Side-chain variants of an antibody Fv against a Photobacterium DUF2787 protein

The site considered here, on a DUF2787 domain-containing protein from Photobacterium, mixes charged groups, glutamine amides, tyrosine rings and aliphatic side chains across helices, loops and a strand. A binder must cover the nonpolar parts while replacing the hydrogen bonds that buried polar groups would otherwise make with water. All structures and outcomes below are computed predictions, plausible but untested by experiment.

Target: MIEQHYGELQLPLALHRHLEKLLSCYTIPVQATRLVINYRALDYYQTKQGLHPVEIQLKKNGNQWLVVFIASFSFINTHHKSVDVELYFHLINHWCYQPDAGGRCDLLHPAVIDLFHTWVAAFLRHIQYQQFDDISLTILR

Starting Fv: VH: QVQLVQSGAEVKKPGASVKVSCKAFGYTFTDHRMHWVRQAPGQGLEWVGWIKPSSGPTNYAQKFQGRVTMTRDTSISTAYMELSRLRSDDTAVYYCARSLQNSFIILIWGQGTMVTVSS VL: DIQMTQSPSSVSASVGDRVTIACRASESVTINLNWYQQRPGKAPQLLIYAADNLESGVPSRFSGSGSGTDFTLTINSLQPEDFATYYCQQLKNGRITFGGGTKLEIK

The predicted pose of the binder on its target:
């Protein structure tokens, strides 16, 4: 039920399989139109070191779910009380945001697509090795 | 070779405390979460808790809250589990076990330490 | 803490048989489910992690499946060395629970 094709961008097959399996673990009301999935290593919030949290947001389009964005977050330093965006991939509108590296760029640029694929491979490895101990789905609307 | 070597068997009376040690060899002690798991004779595995050796955070199974303390000494690559107010149903083999890196996948197990609690 | 129910508690089977062991969690653990083998007198050994990933050095006759609350370990073409007790283990919220175990006896 999750869309693989976002114009010229294709969701990596392994990520698509992961998201399909993850959604099958939940009872999602038929009226739901927006979902968020959060991946956390809980001790990161206590120590401000280790694996950075990830958020994936989906919206309903007809009978399918579209991935809107995939983002990672981090504490800027050990004194901050909340996390900020570290890396942001907007799949629908094809842009990427890296606040520490000059901000917004084109997700369809070959170098940015390579970054996206490399990042997704690492993310899936962290899931496979159970480094996220808190994976949750929230219905936004 | 990666190895976990635990302290020897202990016999204790009810109400006493026991402290089991687990010395790590062949890897960077501070890079891996250390778990403690026990097994009563003829019974299944029971998770007691874990410690992160680098900075010391712990997490204990609810059953052991208030009775267990996990510590480590990074200078000698050794983890410790202390269980207080012992009773006969604490009789078990106690394992230390190292996770795969920063995961909760338990990969390397110590040889086990038999703790016997009897009057 | 999440309860883990393993079934059956024991099984007898012949060499060459296919054996299936089930594990059920009291609430969803997504894919965070591992399988361990414990031979008599030995410490447990990891077989499968994250529901269906075979650990290095584990024979391909072992496989895992499932997600959410229901998980299965399958041993195809049972061998004499597979005589052991098998445990599932969940991870949720930084905490671990083992199943009660399944003792596999070879006829």
């Amino acid at each position: 039920m999750i869309e693989q094709h976002y114009g010229e961008l294709q969701l990596p097959l392994a990520l698509h399989r992961h998201l399909e399996k993850l959604l099958s673990c939940y009872t999602i009301p038929v009226q739901a139109t927006r979902l968020v999935i959060n991946y956390r290593a809980l001790d990161y919030y206590q120590t401000k070191q280790g694996l950075h949290p990830v958020e994936i947001q989906l919206k309903k389009n007809g009978n399918q779910w579209l991935v809107v964005f995939i983002a990672s977050f981090s504490f800027i330093n050990t004194h901050h009380k909340s996390v900020d965006v570290e890396l942001y991939f907007h799949l629908i509108n094809h842009w990427c945001y890296q606040p520490d590296a000059g901000g917004r760029c084109d997700l369809l640029h070959p170098a940015v697509i390579d970054l996206f694929h490399t990042w997704v491979a690492a993310f899936l490895r962290h899931i496979q090795y159970q480094q996220f101990d808190d994976i949750s789905l929230t219905i936004l609307r | 070779q990666v190895q976990l070597v635990q302290s020897g068997a202990e016999v204790k009376k009810p109400g006493a405390s026991v402290k089991v040690s687990c010395k790590a060899f062949g890897y960077t002690f501070t890079d891996h979460r250390m778990h403690w798991v026990r097994q009563a004779p003829g019974q299944g595995l029971e998770w007691v808790g874990w410690i992160k050796p680098s900075s010391g955070p712990t997490n204990y199974a609810q059953k052991f809250q208030g009775r267990v303390t996990m510590t480590r000494d990074t200078s000698i690559s050794t983890a410790y589990m202390e269980l207080s107010r012992l009773r006969s149903d604490d009789t078990a083999v106690y394992y230390c076990a190292r996770s795969l890196q920063n995961s909760f996948i338990i990969l390397i197990w110590g040889q086990g330490t038999m703790v016997t609690v009897s009057s | 803490d999440i309860q883990m129910t393993q079934s059956p508690s024991s099984v007898s089977a012949s060499v060459g048989d296919r054996v299936t062991i089930a594990c059920r969690a009291s609430e969803s653990v997504t894919i965070n489910l591992n399988w361990y083998q414990q031979r008599p007198g030995k410490a447990p050994q990891l077989l499968i992690y994250a529901a269906d990933n075979l650990e290095s050095g584990v024979p391909s006759r072992f496989s895992g499946s499932g997600s959410g609350t229901d998980f299965t370990l399958t041993i195809n073409s049972l061998q004499p060395e597979d005589f052991a007790t098998y445990y599932c283990q969940q991870l949720k919220n930084g905490r671990i629970t083992f199943g009660g175990g399944t003792k596999l006896e070879i006829k």

The prefixes H: and L: mark the binder's heavy and light chains, and unprefixed residues belong to the target. Numbering is sequential along each chain. Each candidate is compared with the parent, the best design so far, and its swaps are carried forward only where stated.

Candidate 1 combines H:Arg33Asp with L:Asp52Gly and performs about as well as the parent in silico. In the parent, H:Arg33 in CDR-H1 forms a salt bridge with Asp43, as L:Asp52 in CDR-L2 does with Lys21. The new aspartate has no stable partner, and the glycine only grazes the target's Asn93. Because the Fv also docks differently, the tie says little about these charge pairs in the original orientation.

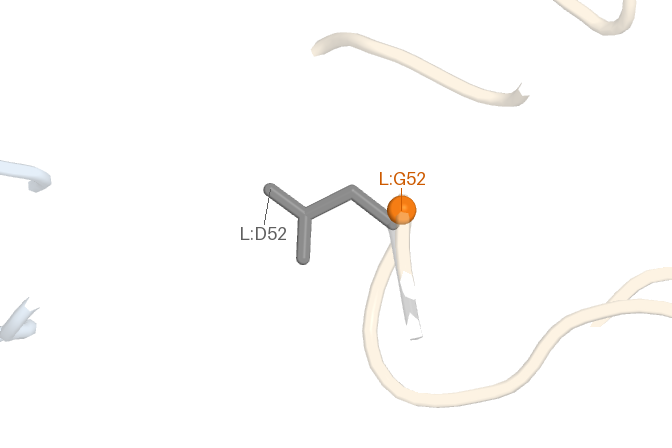
The L:Asp52Gly swap, with the parent laid onto the new pose, appears gray before and orange after; target residues, blue in close-ups, are too distant to be drawn here. Here and below, any dashes link polar atoms that lie close in one sampled model; the text goes by what most predictions agree on, which may be fewer bonds.

Candidate 2, L:Ser28Gly, leaves predicted binding essentially unchanged. This CDR-L1 serine merely brushes Cys25, and glycine makes no consistent contact, so there is probably little to lose at this edge of the interface.

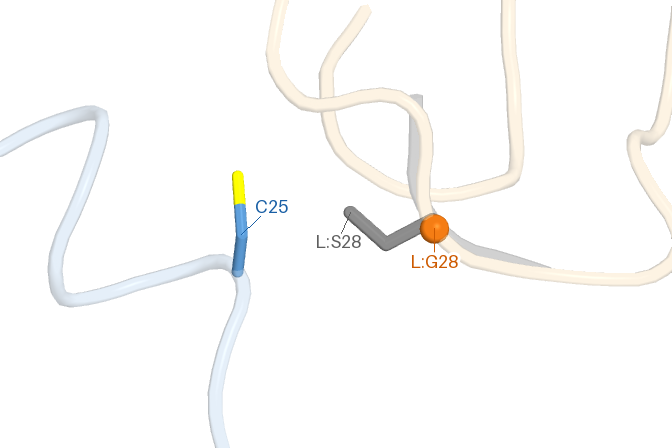
The L:Ser28Gly swap beside the target's Cys25.

Candidate 3, L:Gly94His, is strongly disfavored by the calculation. The CDR-L3 glycine hydrogen-bonds to Asp133 through its backbone, whereas the histidine variant cannot be placed reliably on the target. A bulky ring may prevent this close approach, or the loop may need a backbone shape that glycine adopts more easily.

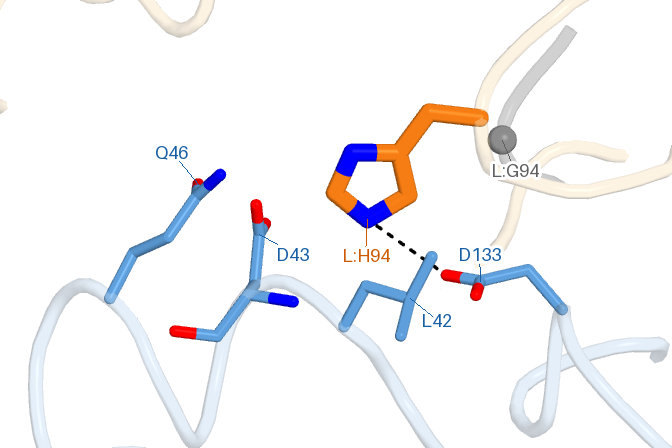
L:Gly94His with target residues Leu42, Asp43, Gln46 and Asp133.

With H:Phe104Ile and L:Leu33Lys, candidate 4 is predicted to impair binding severely. The parent's H:Phe104, in CDR-H3, rests against Asp133, while L:Leu33 scarcely reaches Gln130. No dependable complex emerges after the swaps. Losing the flat aromatic face could be responsible, as could putting a charge at a position that usually points into the light-chain core.

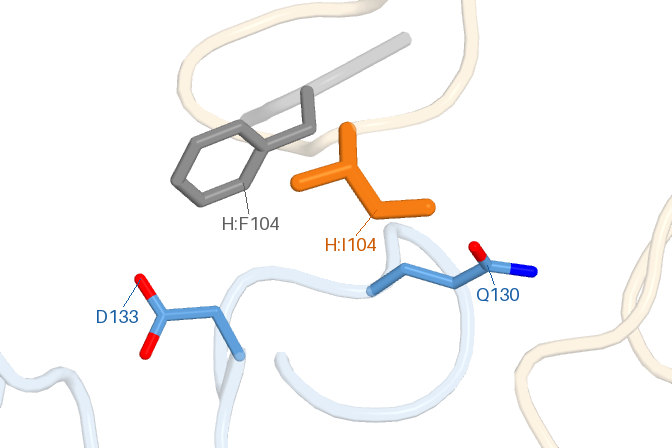
H:Phe104Ile near Gln130 and Asp133 of the target.

In candidate 5, H:Ser103Val, the modelled interaction gets much weaker. The CDR-H3 serine lies against Tyr129, but with valine the binding geometry becomes uncertain. Valine removes the hydroxyl and branches next to the backbone, either of which may suit this spot poorly.

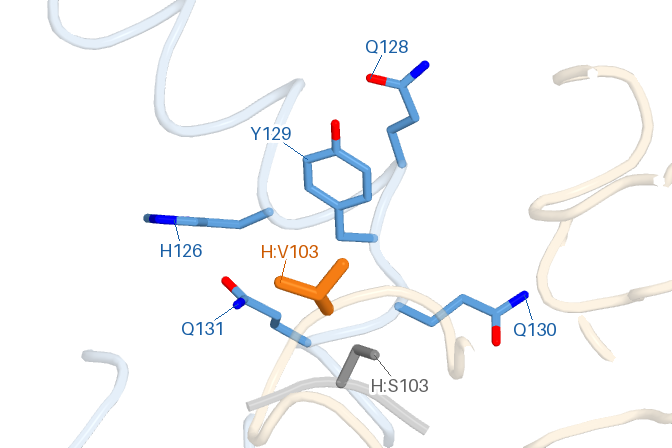
H:Ser103Val laid onto the parent's pose, with the target's His126, Gln128, Tyr129, Gln130 and Gln131.

Candidate 6 carries H:Ser103Tyr and underperforms by a wide margin in silico. The serine's contact with Tyr129 gives way to a poorly defined complex. Tyrosine retains a hydroxyl but holds it at the far end of a large ring, which suggests that size and reach matter here.

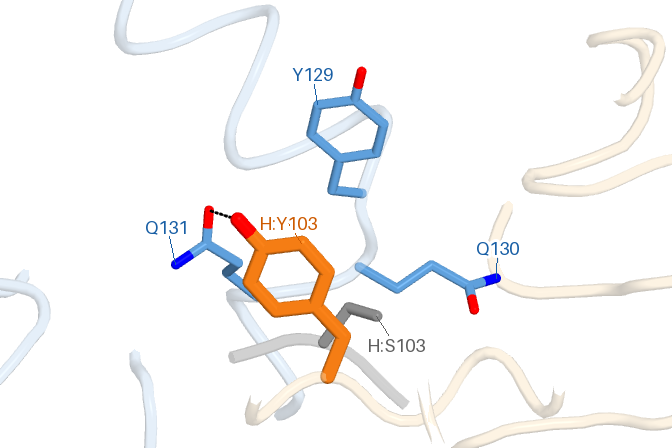
H:Ser103Tyr alongside target residues Tyr129, Gln130 and Gln131.

Candidate 7 pairs H:Ile105Asn with L:Leu91Asn and is expected to reduce affinity sharply. Both original side chains contact Gln130, with H:Ile105 also meeting Tyr129 and L:Leu91 meeting Asp133. The variant has no trustworthy docking arrangement. Polar amides probably replace this nonpolar packing poorly, although the effects of the swaps cannot be separated.

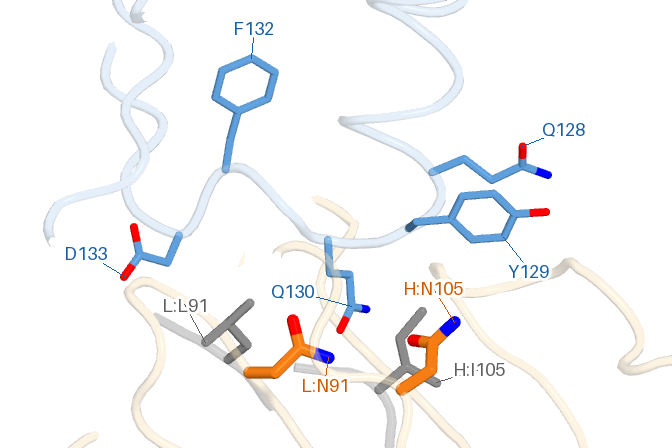
L:Leu91Asn and H:Ile105Asn laid onto the parent's pose, with the target's Gln128, Tyr129, Gln130, Phe132 and Asp133.

For candidate 8, L:Ser28Arg with L:Tyr49Phe, the calculation shows no clear preference over the parent. Arginine extends across Cys25 and Tyr26, where serine only skims Cys25. At the framework position, phenylalanine keeps the tyrosine's contacts with Gln128 and Tyr129. The ring thus seems sufficient without its hydroxyl, unless the swaps offset each other.

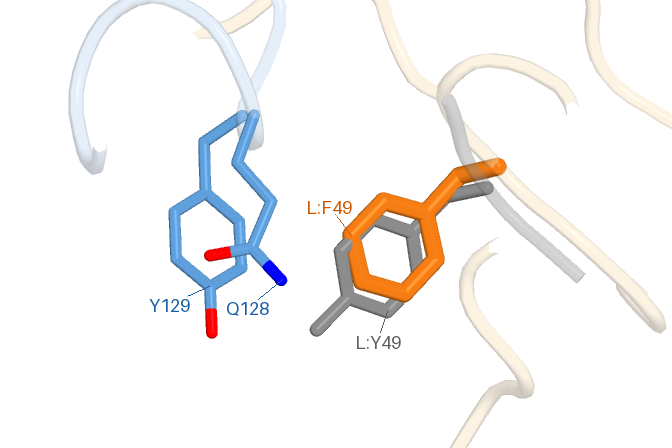
L:Tyr49Phe next to the target's Gln128 and Tyr129.

Candidate 9 introduces L:Tyr49Trp and L:Gly94Ala, and predicted binding deteriorates greatly. The parent sets L:Tyr49 against Gln128 and Tyr129 and bonds the L:Gly94 backbone to Asp133, but the variant's contacts cannot be assigned with confidence. Both swaps add bulk, so crowding is plausible. A need for glycine would agree with candidate 3, though the tryptophan may also contribute.

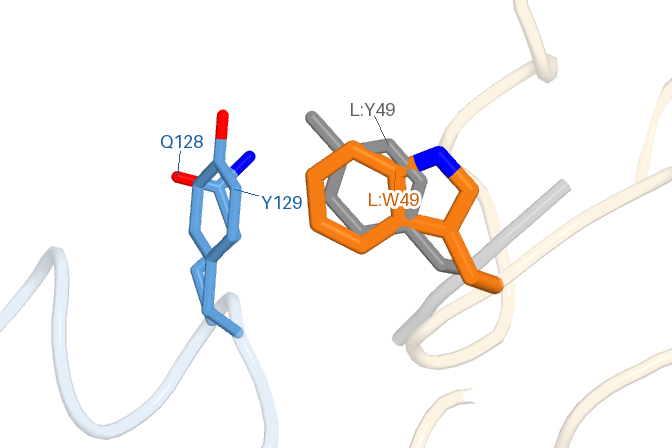
L:Tyr49Trp with target residues Gln128 and Tyr129.

Candidate 10, H:Ser103Thr, underperforms the parent in silico. Threonine contacts Gln131 in place of the serine's Tyr129. The penalty is milder than with valine or tyrosine, suggesting that a hydroxyl near the backbone helps but that even an extra methyl group disturbs the fit.

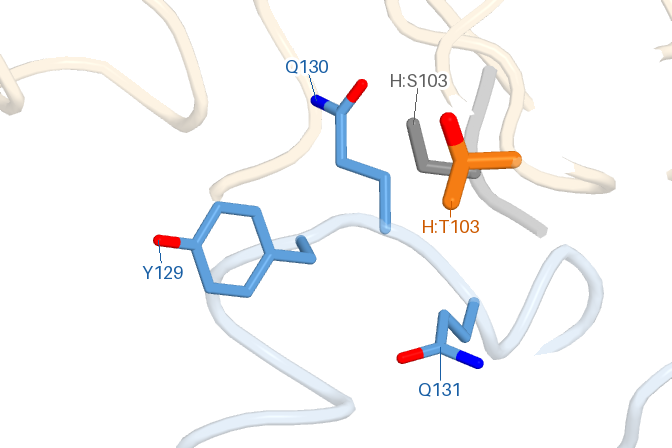
H:Ser103Thr beside Tyr129, Gln130 and Gln131 of the target.

Candidate 11, with H:Asn102Thr and L:Asn32Gln, is heavily disfavored by the calculation. In the parent, H:Asn102 makes only glancing contact with Gln131, and L:Asn32 sits against Gln130. The variant finds no convincing orientation. The longer amide in CDR-L1 or the branched residue in CDR-H3 might disrupt the fit around these glutamines.

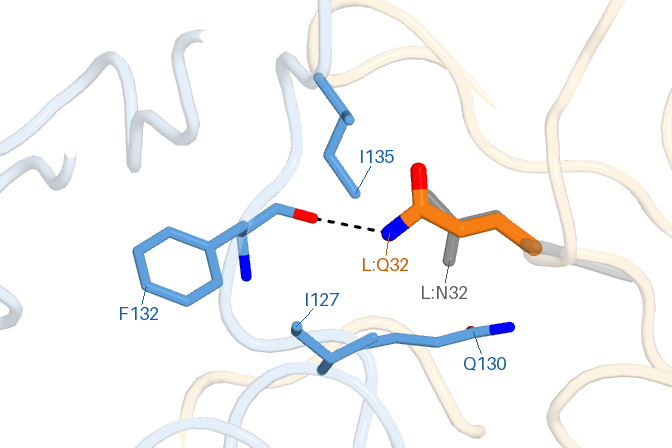
L:Asn32Gln among target residues Ile127, Gln130, Phe132 and Ile135.

Candidate 12, L:Ile31Met, is predicted to improve binding and becomes the parent. Both side chains lie against the helical Lys21, but the flexible, unbranched methionine may follow the lysine's hydrocarbon stem more closely. Elsewhere, the hydrogen bond from L:Gly94 to Asp133 now joins backbone to backbone, and the salt bridge between H:Arg33 and Asp43 is lost. The contacts alone do not settle the source of the gain.

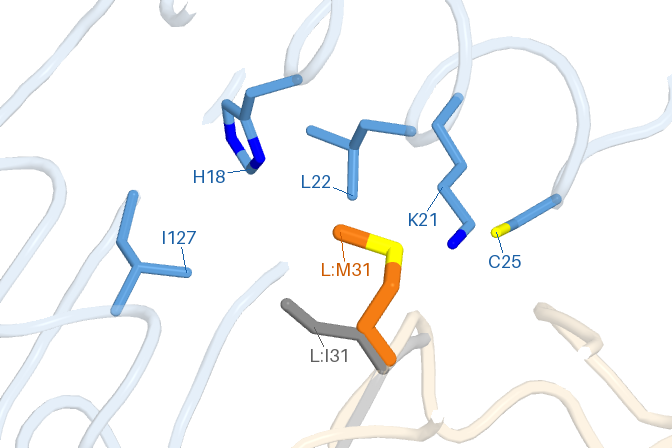
L:Ile31Met with the target's His18, Lys21, Leu22, Cys25 and Ile127.

Candidate 13 makes the adjacent swaps L:Asn32Arg and L:Leu33Tyr, and the modelled interaction gets far weaker. L:Asn32 normally abuts Gln130, which L:Leu33 only grazes, and the variant yields no reliable complex. These larger side chains may crowd the target or distort CDR-L1, but neither can be singled out.

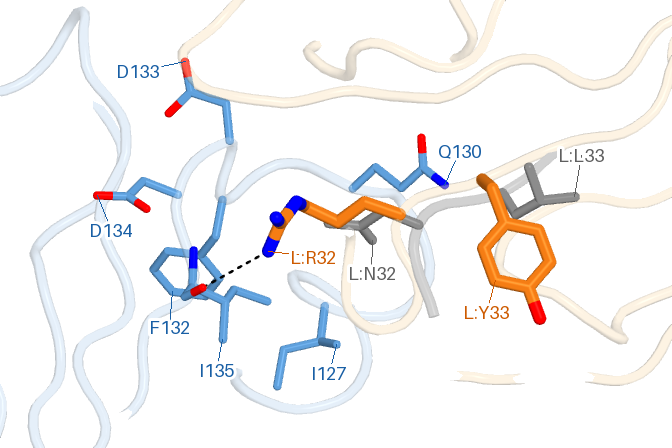
L:Asn32Arg and L:Leu33Tyr with target residues Ile127, Gln130 and Phe132 through Ile135.

Candidate 14 combines L:Asp52Glu with L:Arg95Ile and is expected to enhance affinity, so both swaps pass into the parent. Glutamate preserves the salt bridge to Lys21, and neither residue at light-chain position 95 contacts the target steadily. H:Arg33 regains its bridge to Asp43, H:Pro57 meets Thr47, and H:Phe104 forms a main-chain hydrogen bond with the Gln130 backbone. In exchange, H:Lys52 loses its packing against Asp43, L:Leu91 its packing against Gln130, and L:Asn53 its hydrogen bond to Gln128. The longer acid or an indirect effect on CDR-L3 may let the Fv settle differently, and the credit belongs to the pair.

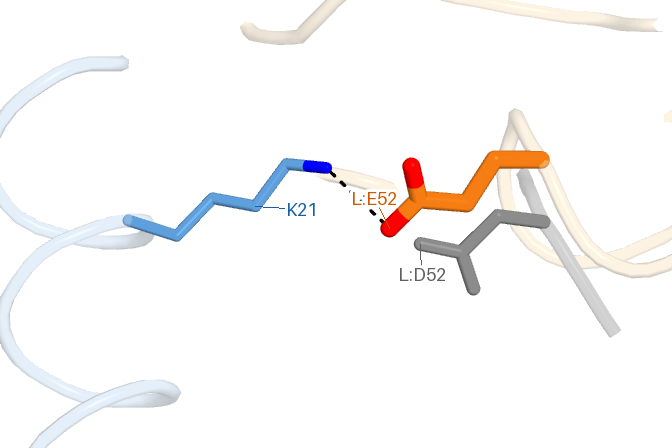
L:Asp52Glu beside the target's Lys21.

Candidate 15, H:Asn102Gly, outperforms the parent in silico and takes its place. Where asparagine only brushes Gln131, glycine hydrogen-bonds to it through the backbone, although H:Leu100 loses contact with Tyr129. Removing the side chain probably lets CDR-H3 bring its main chain closer to the target loop.

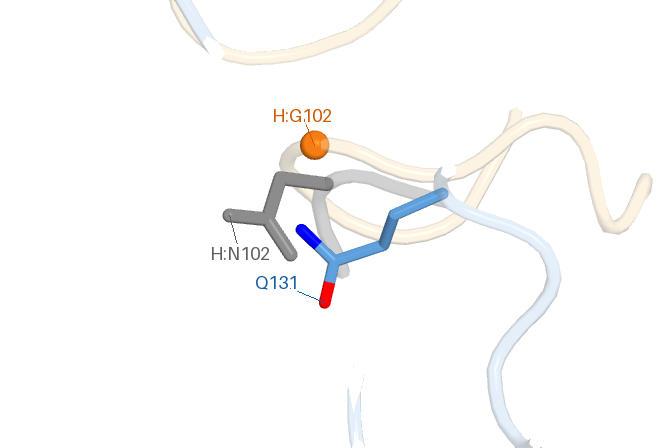
H:Asn102Gly next to Gln131 of the target.

Candidate 16, H:Ile105Asp with L:Tyr49Ile, is predicted to impair binding. The heavy-chain isoleucine covers Tyr129 and Gln130, whereas aspartate hardly reaches Gln130. L:Ile49 retains the tyrosine's contact with Tyr129 and adds Gln130. Hydrogen bonds appear between L:Asn32 and the Phe132 backbone and between the L:Gly94 backbone and Asp133, and L:Asn93 meets Leu42. However, the bonds from H:Gly102 to Gln131 and from L:Ser28 to the Cys25 backbone disappear, as does the contact of L:Thr30 with Tyr26. As in candidate 7, a polar replacement for H:Ile105 is a plausible cause that is not tested alone.

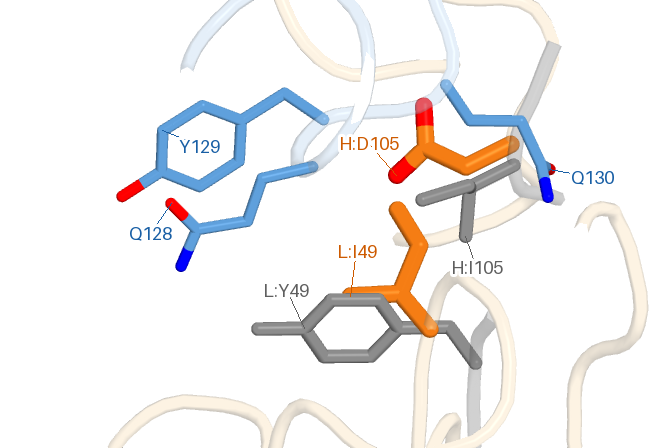
L:Tyr49Ile and H:Ile105Asp with the target's Gln128, Tyr129 and Gln130.

Candidate 17 applies H:Ser103Tyr to the current parent and is strongly disfavored by the calculation. The serine here hydrogen-bonds to the Tyr129 backbone, while tyrosine instead leans against Tyr129 and Gln131. The added surface apparently fails to make up for a short, well-placed hydroxyl.

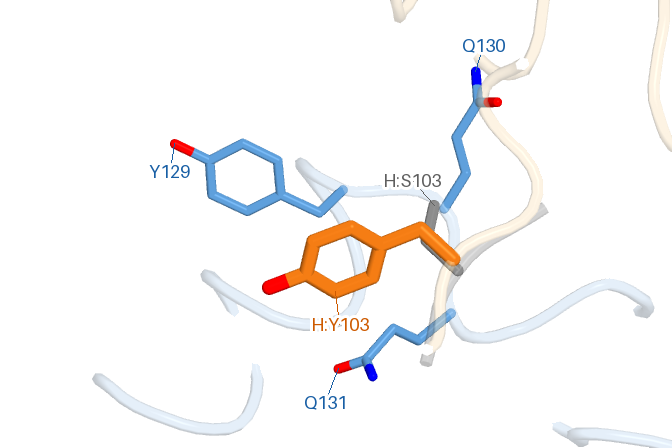
H:Ser103Tyr in the current parent, with target residues Tyr129, Gln130 and Gln131.

The best design overall is candidate 15, which carries L:Ile31Met, L:Asp52Glu, L:Arg95Ile and H:Asn102Gly. It far outperforms the starting Fv in silico, and its interface is predicted with confidence.

Final Fv: VH: QVQLVQSGAEVKKPGASVKVSCKAFGYTFTDHRMHWVRQAPGQGLEWVGWIKPSSGPTNYAQKFQGRVTMTRDTSISTAYMELSRLRSDDTAVYYCARSLQGSFIILIWGQGTMVTVSS VL: DIQMTQSPSSVSASVGDRVTIACRASESVTMNLNWYQQRPGKAPQLLIYAAENLESGVPSRFSGSGSGTDFTLTINSLQPEDFATYYCQQLKNGIITFGGGTKLEIK

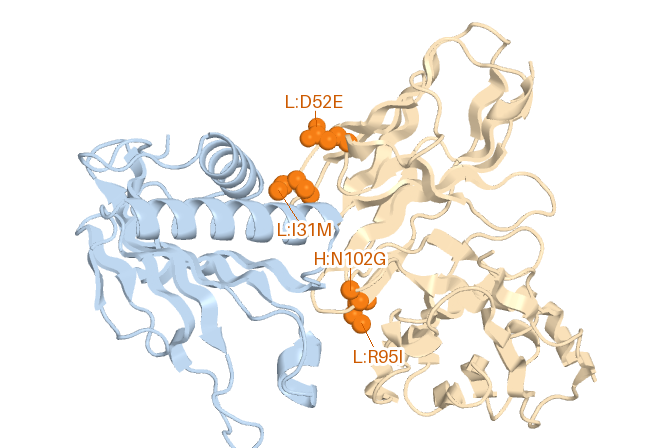
The whole final complex, with the target pale blue, the binder pale orange and the side chains that differ from the start as orange spheres.

The predictions favor a binder that fits closely along the target from Gln128 to Asp133, with much of the hydrogen bonding done by backbone. Small residues suit this role: H:Gly102 at Gln131, H:Ser103 with its hydroxyl at the Tyr129 backbone, and L:Gly94, alongside L:Asn93, at the Asp133 backbone. Around them, H:Phe104, H:Ile105, L:Leu91 and a tyrosine or phenylalanine at light-chain position 49 supply nonpolar packing, while the short amides of L:Asn32, L:Asn34 and L:Asn53 meet Gln130 or Gln128.

Farther out, the favored design offers Lys21 the flexible L:Met31 and the acidic L:Glu52, sets L:Thr30 against Leu22, Tyr26 and Ile135, and pairs Asp43 with the basic H:Arg33 and H:Lys52, although the H:Arg33 bridge appears dispensable. Light-chain position 28 seems tolerant. The calculations argue most directly against branching or bulk at H:Ser103 and a large side chain at L:Gly94. On the weaker evidence of paired swaps, they also discourage polar replacements for H:Ile105 and L:Leu91, loss of the H:Phe104 ring, and larger or charged residues at L:Asn32 and L:Leu33.